Researcher: The target is methyltransferase-like protein 5 from Spirurina, possibly just one domain of it.

Target sequence: MKKKHLECFLSQIETFQNFKLQLEQYSTSVELAEAILNAVAEEGCMDGCTVADLGCGPGILLLGAVKLGASYGLGIEIDEEAINICRNNIERCDLGNVVDVICLDVTKNISALKPIFDTVIMNPPFGTKNNAGMDLRFVKAGLSILKKNGKLFSLHKSSTRQYIVKFVAQKLPDISADCIAQLRWNLPATYSYHRRQSVDIEVDLWQFSINSKNVSAIG

Starting binder, a 67-residue minibinder: RVEFSEAVLTEIIERLIEFRRQRRRARDDGGLSAFLIRLSDDGTLTLEPDGDTREEFREFIRELLRR

Predicted complex (target, then binder):
């Protein structure tokens, strides 16, 4: 019951905007968004939580989170066109009483925001050859706004799994990182490269949290 | 449109969370758009309503400036 309602809701965000580019992104984003959101909810990190979505784009994760019971959602995005689409989606879904958007460069200005969120979610730019480390810069930014007991959920290409393990061990020793799901999508037959065969996209869903065993609390 | 220093961003967000929570408890859920918050490279925050949220935006700003 709840899964069917989420899928229908997410499809409304992407299916009915009639943008050619958005239709292609939306189709892939709906399946991925549903998997991420259900996994976060299964970890107990959704209902009643204050949630931030870093790099929220058109807002599919953000709006899905509040639809699943998050008490408040903040979308963080730098791209004006994506922000405009996101605000239109918020209005169309009548979620303006539970969602707001900030135009902010996650890589430069996140320190203006203290750790006030219970849950952080993101589908960051994949940090491969041309954009190395951008995904992990987003993770570090998200951890900086996460409450001490909060959890961060981020999507990364499966090819970077071992790199993420090494990076966390070397650069983030106070952070627990777990790959909690491995997701595979077979792209539908609408792209030119699919005319010869389907393409599988493999991504990992990671959970990050702040280890508290070496943190003293006074106050 | 109202401007603030980046130093108060967290306070603004916390106040906005509570503002939204209070209005939900009051069952005032009229079709409202989200506020847009912008942080410029020079450290200036701006807050903007959508057209239909002008009165709600003014209420929030009034509460924010009471501090």
């Amino acid at each position: 019951m709840k899964k069917k309602h989420l899928e229908c809701f997410l499809s409304q965000i992407e299916t009915f905007q009639n943008f050619k580019l958005q239709l292609e992104q939306y189709s892939t984003s709906v399946e991925l968004a549903e998997a991420i959101l259900n996994a976060v909810a299964e970890e107990g990190c959704m209902d009643g939580c204050t949630v931030a979505d870093l790099g929220c784009g058109p807002g599919i994760l953000l709006l899905g989170a509040v639809k699943l019971g998050a008490s408040y959602g903040l979308g963080i995005e730098i791209d004006e066109e994506a922000i405009n689409i996101c605000r239109n989606n918020i209005e169309r879904c009548d979620l303006g009483n539970v969602v707001d958007v900030i135009c902010l460069d996650v890589t430069k200005n996140i320190s203006a925001l203290k750790p006030i969120f219970d849950t952080v979610i993101m589908n960051p730019p994949f940090g491969t050859k041309n954009n190395a480390g951008m995904d992990l810069r987003f993770v570090k930014a998200g951890l900086s706004i996460l409450k001490k007991n909060g959890k961060l959920f981020s999507l990364h290409k499966s090819s970077t799994r071992q790199y993420i393990v090494k990076f966390v061990a070397q650069k983030l020793p106070d952070i627990s990182a777990d790959c909690i799901a491995q997701l595979r999508w077979n792209l539908p037959a609408t792209y030119s490269y699919h005319r010869r065969q389907s393409v599988d996209i493999e991504v990992d869903l990671w959970q990050f949290s702040i280890n508290s065993k070496n943190v003293s609390a006074i106050g | 449109r109202v401007e603030f220093s980046e130093a108060v961003l967290t306070e603004i967000i916390e106040r906005l969370i509570e503002f939204r929570r209070q209005r939900r408890r009051a069952r005032d859920d009229g079709g409202l758009s989200a506020f847009l918050i912008r942080l410029s490279d020079d450290g200036t925050l701006t807050l903007e309503p959508d057209g239909d949220t002008r009165e709600e935006f003014r209420e929030f700003i009034r509460e924010l400036l009471r501090r």

Modeller: The interfaces here are computer models, and the binding effects are a scoring model's predictions from them, not measurements.

Researcher: The starting design is the first incumbent. Does p.Ile17Arg with p.Ile37Met weaken or strengthen binding to the target?

Modeller: It weakens it, by a large predicted margin, so the incumbent stays. Binder Ile17, on helix 1, rests against the target's Tyr72. Binder Ile37, on strand 2, touches Ile102 and pairs through its backbone with Val101 and Cys103. The variant has no reliable modelled placement, so its new contacts can't be read. Arginine's charge probably suits the greasy spot at 17 poorly, but the pair isn't separated here.

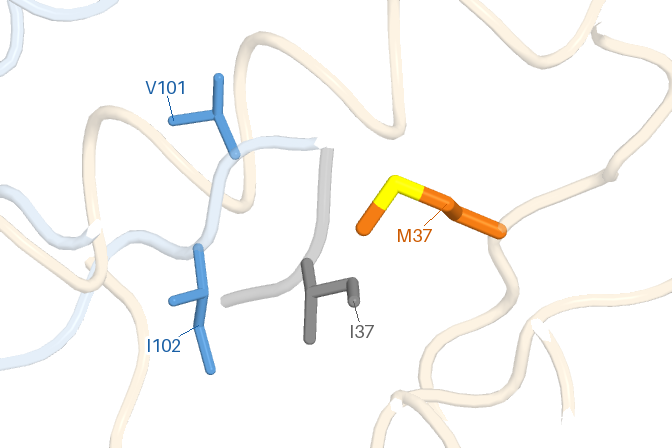
Binder p.Ile37Met laid onto the earlier design's pose, with the old side chain gray, the new one orange and target residues Val101 and Ile102 blue. Only one of the repeated predictions is pictured each time, with dashes for its possible hydrogen bonds; the discussion ignores those that don't recur across predictions.

Researcher: Does p.Glu6Arg with p.Leu9Gly improve binding to the target?

Modeller: No, binding is predicted to be much worse, and the incumbent stands. Binder Leu9, on helix 1, packs against the target's Ile102, Ala112 and Leu113; Gly9 holds no steady contact. Position 6 makes only a slight touch either way. Nearby, Thr10 loses its hydrogen bond to the backbone of Lys114, though Glu14 gains a salt bridge with that lysine. The likely reason is that glycine has no side chain to fill the greasy patch.

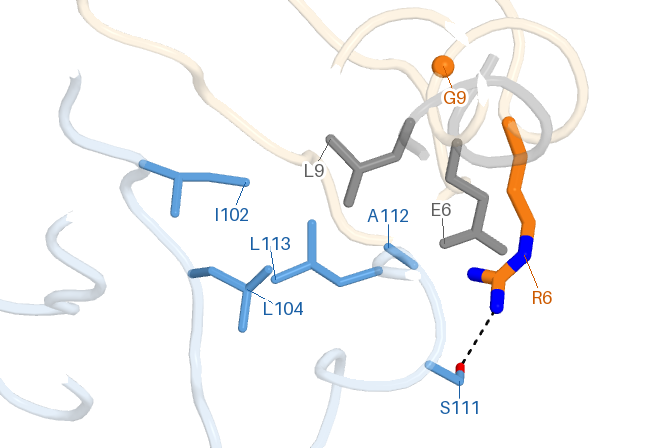
Binder p.Leu9Gly and p.Glu6Arg beside target residues Ile102, Leu104, Ser111, Ala112 and Leu113.

Researcher: Classify the effect of p.Leu9Phe, p.Arg20Leu and p.Asp50Glu together on interface affinity: enhancing, neutral or detrimental?

Modeller: Detrimental, and strongly so by prediction; the incumbent is unchanged. Binder Arg20, on helix 1, lies against the target's Tyr72 and Asn97, hydrogen-bonds to the backbone of Gly96 and forms a salt bridge with Asp100. Leucine can't make that salt bridge, which may be part of the loss. Phe9 is bulkier than Leu9, and Glu50 keeps the negative charge that Asp50 holds near the target's Glu91. With no dependable pose, the three can't be told apart.

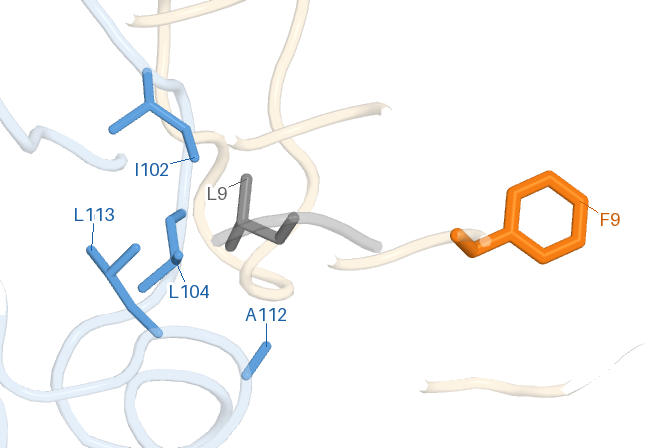
Binder p.Leu9Phe laid onto the earlier design's pose, near target residues Ile102, Leu104, Ala112 and Leu113.

Researcher: Would you keep the variant with p.Glu6Lys and p.Ser33Lys, or drop it?

Modeller: Either way; no real shift in binding is predicted, so the incumbent is retained. Both substitutions are in binder loops. Lys6 grazes the target's Ala112 just as Glu6 does. Ser33 only brushes Glu91 and Gly96, whereas Lys33 packs on Glu91 and forms a salt bridge with it. Opposite charges explain the new contact, but perhaps it sits too near the edge to add much.

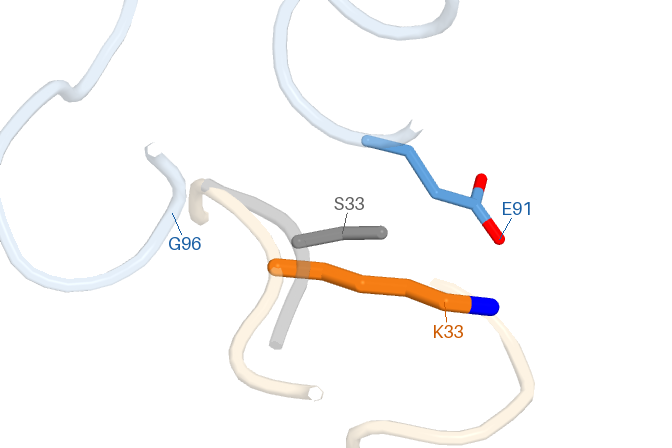
Binder p.Ser33Lys beside target residues Glu91 and Gly96.

Researcher: Thinking about p.Glu14Phe, p.Leu16Tyr and p.Ser33Lys for the binder. Worth it?

Modeller: Probably not; a large fall in binding is predicted, and the incumbent remains. On helix 1, binder Glu14 packs on the target's Ile116 and Leu16 on Asp100. Phe14 and Tyr16 put two bulky aromatics there, and the model finds no trustworthy placement. Lys33 is neutral alongside p.Glu6Lys, so suspicion falls on the helix pair, without showing which member matters.

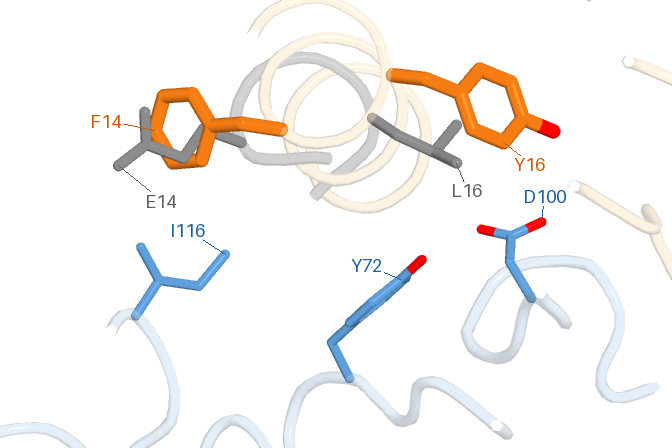
Binder p.Glu14Phe and p.Leu16Tyr laid onto the earlier design's pose, near target residues Tyr72, Asp100 and Ile116.

Researcher: Do p.Ile37Met, p.Ser40Asp and p.Asp52His, taken together, weaken or strengthen binding?

Modeller: They strengthen it, by prediction, and this variant becomes the incumbent. Binder Met37 keeps everything Ile37 has: backbone pairing with the target's Val101 and Cys103, and packing on Ile102. Asp40 just grazes Asn109, and His52 touches nothing steadily. Elsewhere, Glu6 now packs on Ala112, and Asp29 hydrogen-bonds to Asn97. Methionine is also greasy, which fits its acceptance at 37, but the gain can't be assigned to any one substitution.

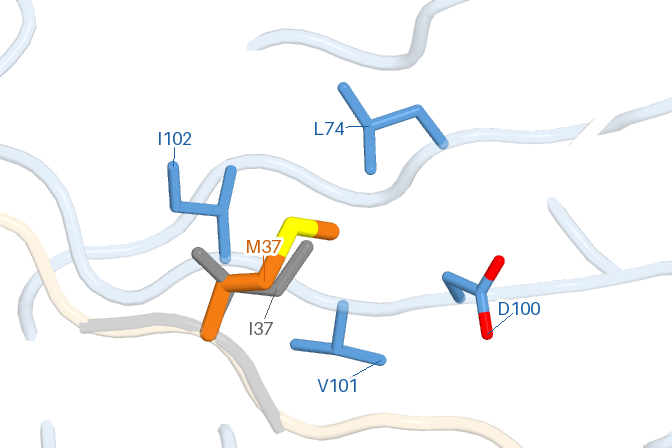
Binder p.Ile37Met beside target residues Leu74, Asp100, Val101 and Ile102.

Researcher: On that new incumbent, does p.Leu9Ala with p.Ile17Arg and p.Thr44Ile improve binding?

Modeller: No, it's predicted to make binding far worse, so the incumbent holds. Leu9 still covers the target's Ile102, Ala112 and Leu113, and Ile17 still meets Tyr72. Alanine is smaller and arginine is charged, so both probably erode greasy contact. Binder Thr44, on strand 3, has no steady target contact to lose. The variant's pose is too uncertain to divide the blame.

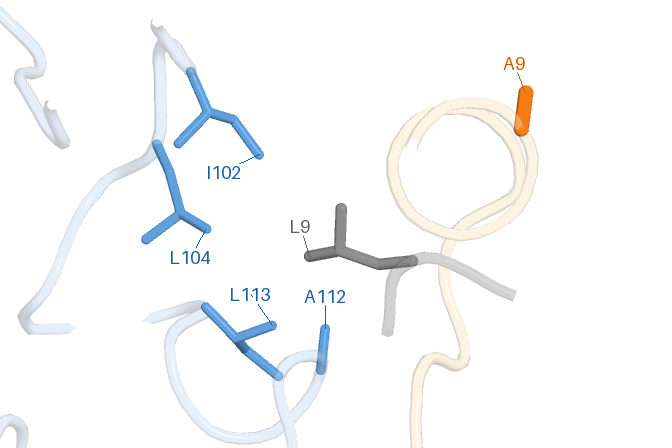
Binder p.Leu9Ala laid onto the earlier design's pose, near target residues Ile102, Leu104, Ala112 and Leu113.

Researcher: Classify p.Thr10Lys with p.Arg24Lys: enhancing, neutral or detrimental?

Modeller: Detrimental, with a large predicted drop; the incumbent is kept. Binder Thr10 packs on the target's Lys114 and Ile116, and its side chain hydrogen-bonds to the backbone of Lys114. Arg24, further along helix 1, does likewise to the backbone of Ser71. Lys10 would bring a positive charge towards Lys114, a plausible source of repulsion. No settled pose supports that directly, and Lys24 may contribute.

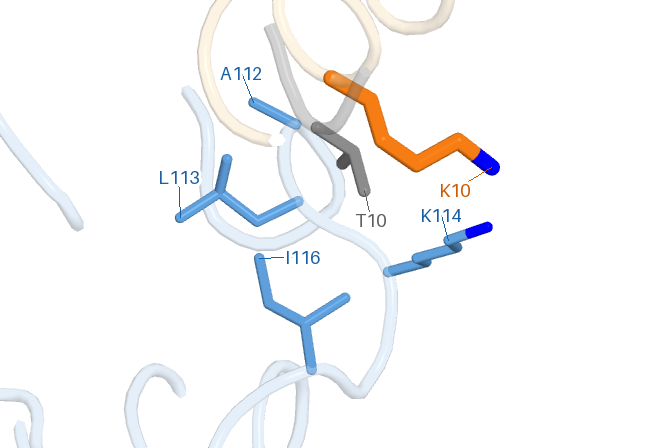
Binder p.Thr10Lys beside target residues Ala112, Leu113, Lys114 and Ile116.

Researcher: Would you keep or drop p.Leu16Thr with p.Asp41Leu?

Modeller: Drop it; binding is predicted to suffer badly, and the incumbent stays put. Binder Asp41, in a loop, forms a salt bridge with the target's Lys108, which leucine can't do. Leu16 only grazes Tyr72 and Asp100 in this incumbent, so Thr16 has less contact to forfeit. Losing the charge pair is the likelier cause, though the variant's interface is not modelled reliably enough to confirm it.

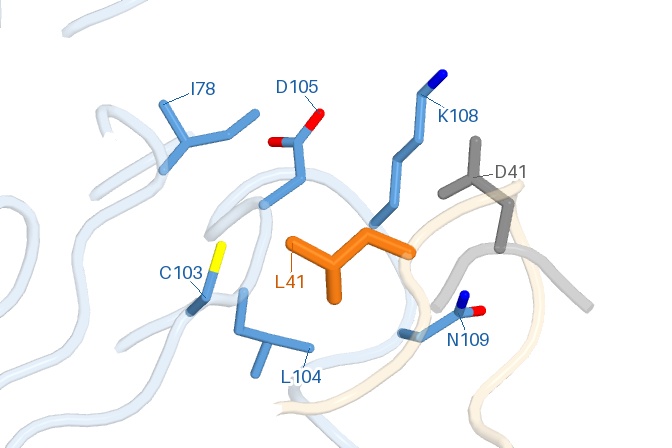
Binder p.Asp41Leu beside target residues Ile78, Cys103, Leu104, Asp105, Lys108 and Asn109.

Researcher: Thinking about p.Phe35Leu with p.Asp50Pro. Worth it?

Modeller: Probably, yes. A gain in binding is predicted, and this variant takes over as incumbent. On strand 2, binder Leu35 keeps the backbone hydrogen bonds to the target's Asp100 and Val101, while Phe35's packing on Asp100 goes. Asp50 barely meets Arg87, and Pro50 has no steady contact. Ala34 now pairs with Gly96 through its backbone and packs on Gly96 and Val99, but Asp29 loses its contacts with Asn97. The contacts are mixed and don't say which substitution helps.

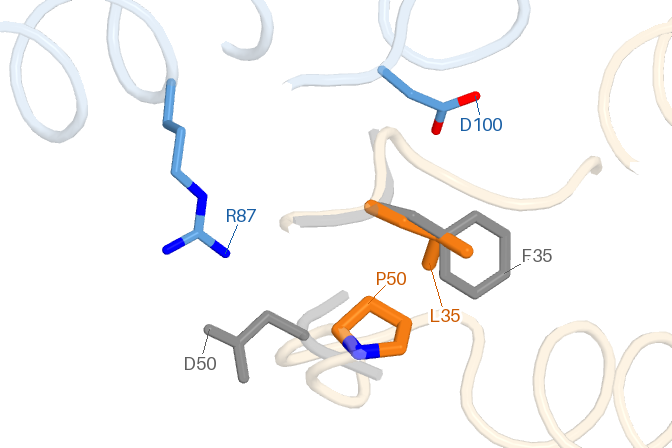
Binder p.Phe35Leu and p.Asp50Pro beside target residues Arg87 and Asp100.

Researcher: From there, does p.Leu9Trp with p.Thr10Gln weaken or strengthen binding?

Modeller: It weakens it, with a large predicted loss; the incumbent is untouched. Trp9 still packs on the target's Ile102 and Leu113, but swaps Ala112 for Leu104. Gln10 packs on Leu113, Lys114 and Ile116, yet lacks Thr10's hydrogen bond to the Lys114 backbone. Tryptophan's bulk and that missing bond are both possible reasons. Plenty of contact remains, so contact alone doesn't explain the size of the drop.

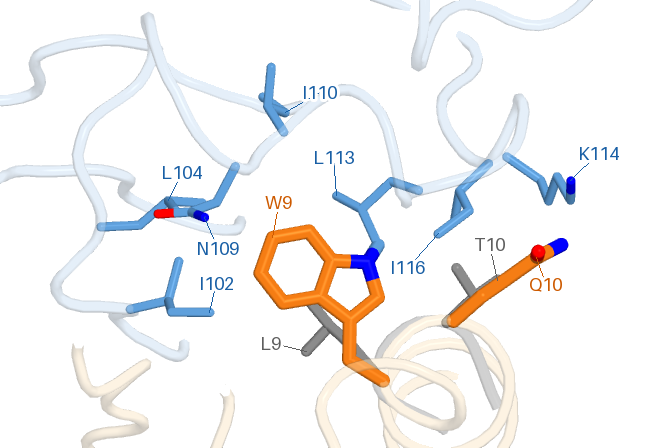
Binder p.Leu9Trp and p.Thr10Gln beside target residues Ile102, Leu104, Asn109, Ile110, Leu113, Lys114 and Ile116.

Researcher: Does the trio p.Leu9Ala, p.Ile17Arg and p.Arg20His improve binding?

Modeller: No, much worse binding is predicted, and the incumbent carries on. All three sit on helix 1, facing the target's Ile102 to Leu113 patch, Tyr72, and the Gly96 to Asp100 stretch respectively. Together they trim a greasy side chain, add a charge at a greasy spot and replace Arg20. No firm pose emerges, so their shares remain unknown.

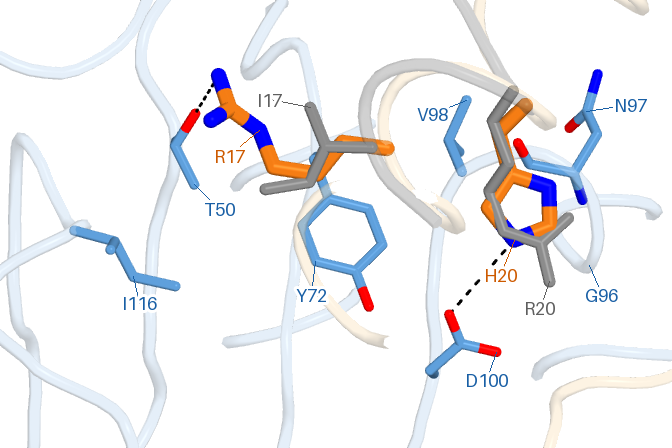
Binder p.Arg20His and p.Ile17Arg beside target residues Thr50, Tyr72, Gly96, Asn97, Val98, Asp100 and Ile116.

Researcher: Classify p.Arg20His with p.Pro49Val and p.Pro50Ala.

Modeller: Detrimental, again by a wide predicted margin; the incumbent survives. His20 still packs on the target's Tyr72 and Asn97 and hydrogen-bonds to Asp100, but the salt bridge and the bond to Gly96's backbone are gone. Positions 49 and 50 touch nothing steadily before or after. Ala34 also loses its contacts with Gly96 and Val99. The weaker charge pairing at 20 is the likeliest reason.

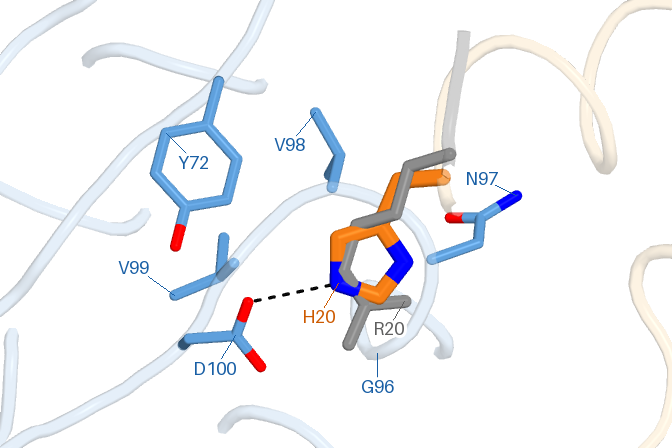
Binder p.Arg20His beside target residues Tyr72, Gly96, Asn97, Val98, Val99 and Asp100.

Researcher: Keep or drop p.Ile17Arg with p.Leu35Phe?

Modeller: Drop it; a severe loss of binding is predicted, and the incumbent stays. This time the pose is readable. Arg17 packs on the target's Thr50 and Tyr72, and Phe35 keeps Leu35's backbone bonds to Asp100 and Val101. Ile13 loses Ile116, though, and Ala34 loses Gly96. Arginine's charge beside greasy neighbours is a reasonable suspect, even with its extra contact.

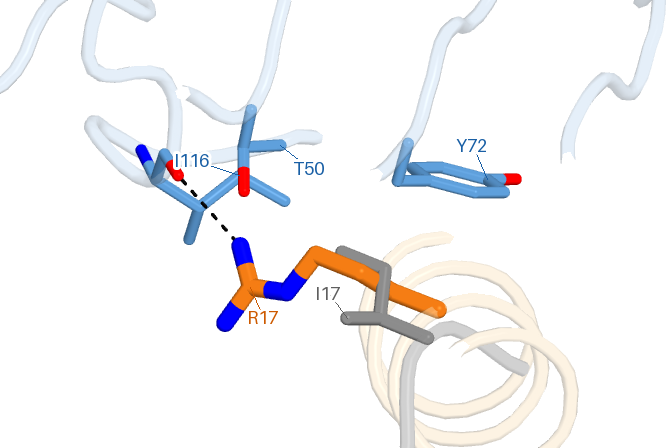
Binder p.Ile17Arg beside target residues Thr50, Tyr72 and Ile116.

Researcher: Thinking about p.Ile13Val, again with p.Leu35Phe. Worth it?

Modeller: Probably not; binding is predicted to fall, plainly but not drastically, so the incumbent is kept. On helix 1, Ile13 packs on the target's Leu113 and Ile116; Val13 packs on Leu74 and Ile116. Asp29 regains Asn97, while Ala34 loses Gly96. Valine is slightly smaller but still greasy, which may be why the loss is milder. Phe35 could share in it.

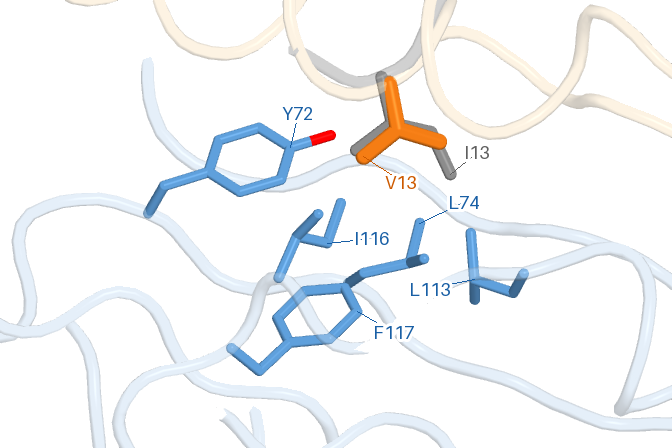
Binder p.Ile13Val beside target residues Tyr72, Leu74, Leu113, Ile116 and Phe117.

Researcher: Do p.Arg1Met, p.Arg20His and p.Asp29Phe together weaken or strengthen binding?

Modeller: They weaken it, heavily by prediction, and the incumbent stands. His20 packs on the target's Tyr72 and Asn97 and hydrogen-bonds to Asp100 and the Asn97 backbone, but has no salt bridge. Met1 touches nothing steadily, and Phe29 only skims Asn97. Ala34 again loses Gly96 and Val99. The missing salt bridge is the clearest chemical change.

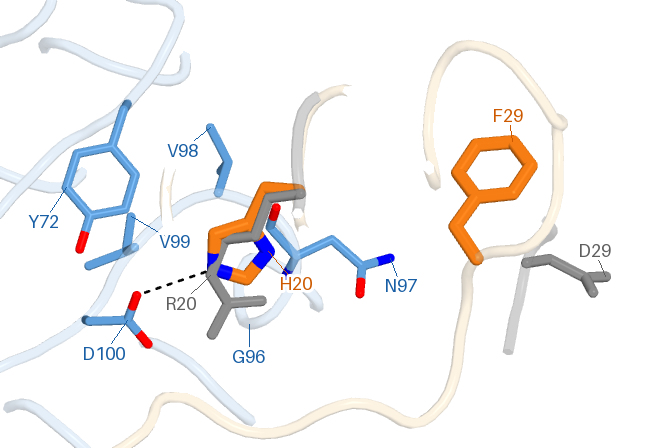
Binder p.Arg20His and p.Asp29Phe beside target residues Tyr72, Gly96, Asn97, Val98, Val99 and Asp100.

Researcher: Does p.Arg20His with p.Leu35Phe improve binding?

Modeller: No, it makes predicted binding much worse, and the incumbent is retained. His20 packs on the target's Tyr72, Asn97 and Asp100 and hydrogen-bonds to Asp100; Phe35 adds packing on Asp100. Yet Arg20's salt bridge and its bond to Gly96's backbone disappear, as do Ala34's contacts with Gly96 and Val99. Extra packing doesn't seem to make up for the lost charge pairing.

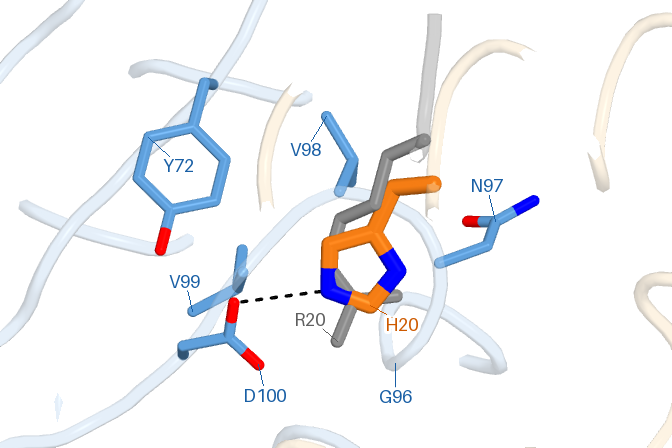
Binder p.Arg20His beside target residues Tyr72, Gly96, Asn97, Val98, Val99 and Asp100.

Researcher: So which design ends up best?

Modeller: The one carrying p.Phe35Leu, p.Ile37Met, p.Ser40Asp, p.Asp50Pro and p.Asp52His, predicted to bind far better than the start.

Best design: RVEFSEAVLTEIIERLIEFRRQRRRARDDGGLSALLMRLDDDGTLTLEPPGHTREEFREFIRELLRR

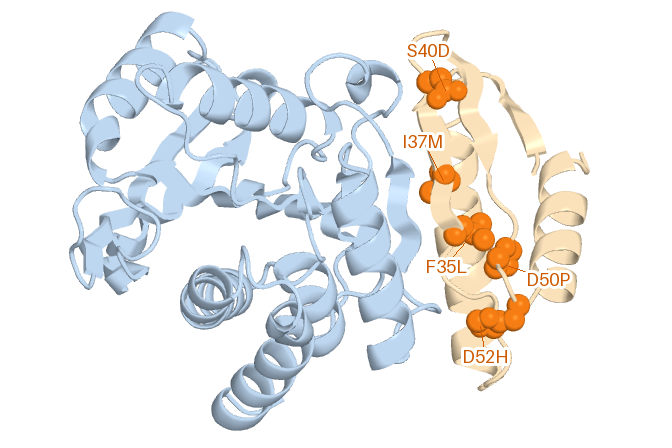
The whole final complex, with the target pale blue, the binder pale orange and the side chains that differ from the start as orange spheres.

Researcher: What does this target want from a binder?

Modeller: The predictions favor a greasy helix face with a few well-placed polar groups. Leucine at 9 is the best choice seen: glycine, alanine, phenylalanine and tryptophan all appear in much weaker variants, though never alone. Keep isoleucine at 17 and avoid arginine, which falls badly with every set of partners. Isoleucine is also favored at 13, where valine comes with a milder loss.

Arginine at 20 looks central, given its salt bridge with the target's Asp100. Histidine fails in four different combinations and leucine in one. Threonine at 10 is favored over lysine or glutamine, and arginine at 24 over lysine, though that lysine is tested only beside p.Thr10Lys.

On strand 2, residues 35, 37 and 39 pair by backbone with the target's Val101 and Cys103. Leucine at 35 and methionine at 37 both arrive in improved combinations, so their own shares are unproven. Aspartate at 41 suits the target's Lys108; leucine there is tried only with p.Leu16Thr. At the loop edge, a new salt bridge from position 33 adds nothing noticeable. Overall, protect the helix contacts and the Asp100 salt bridge before adding charge at the rim.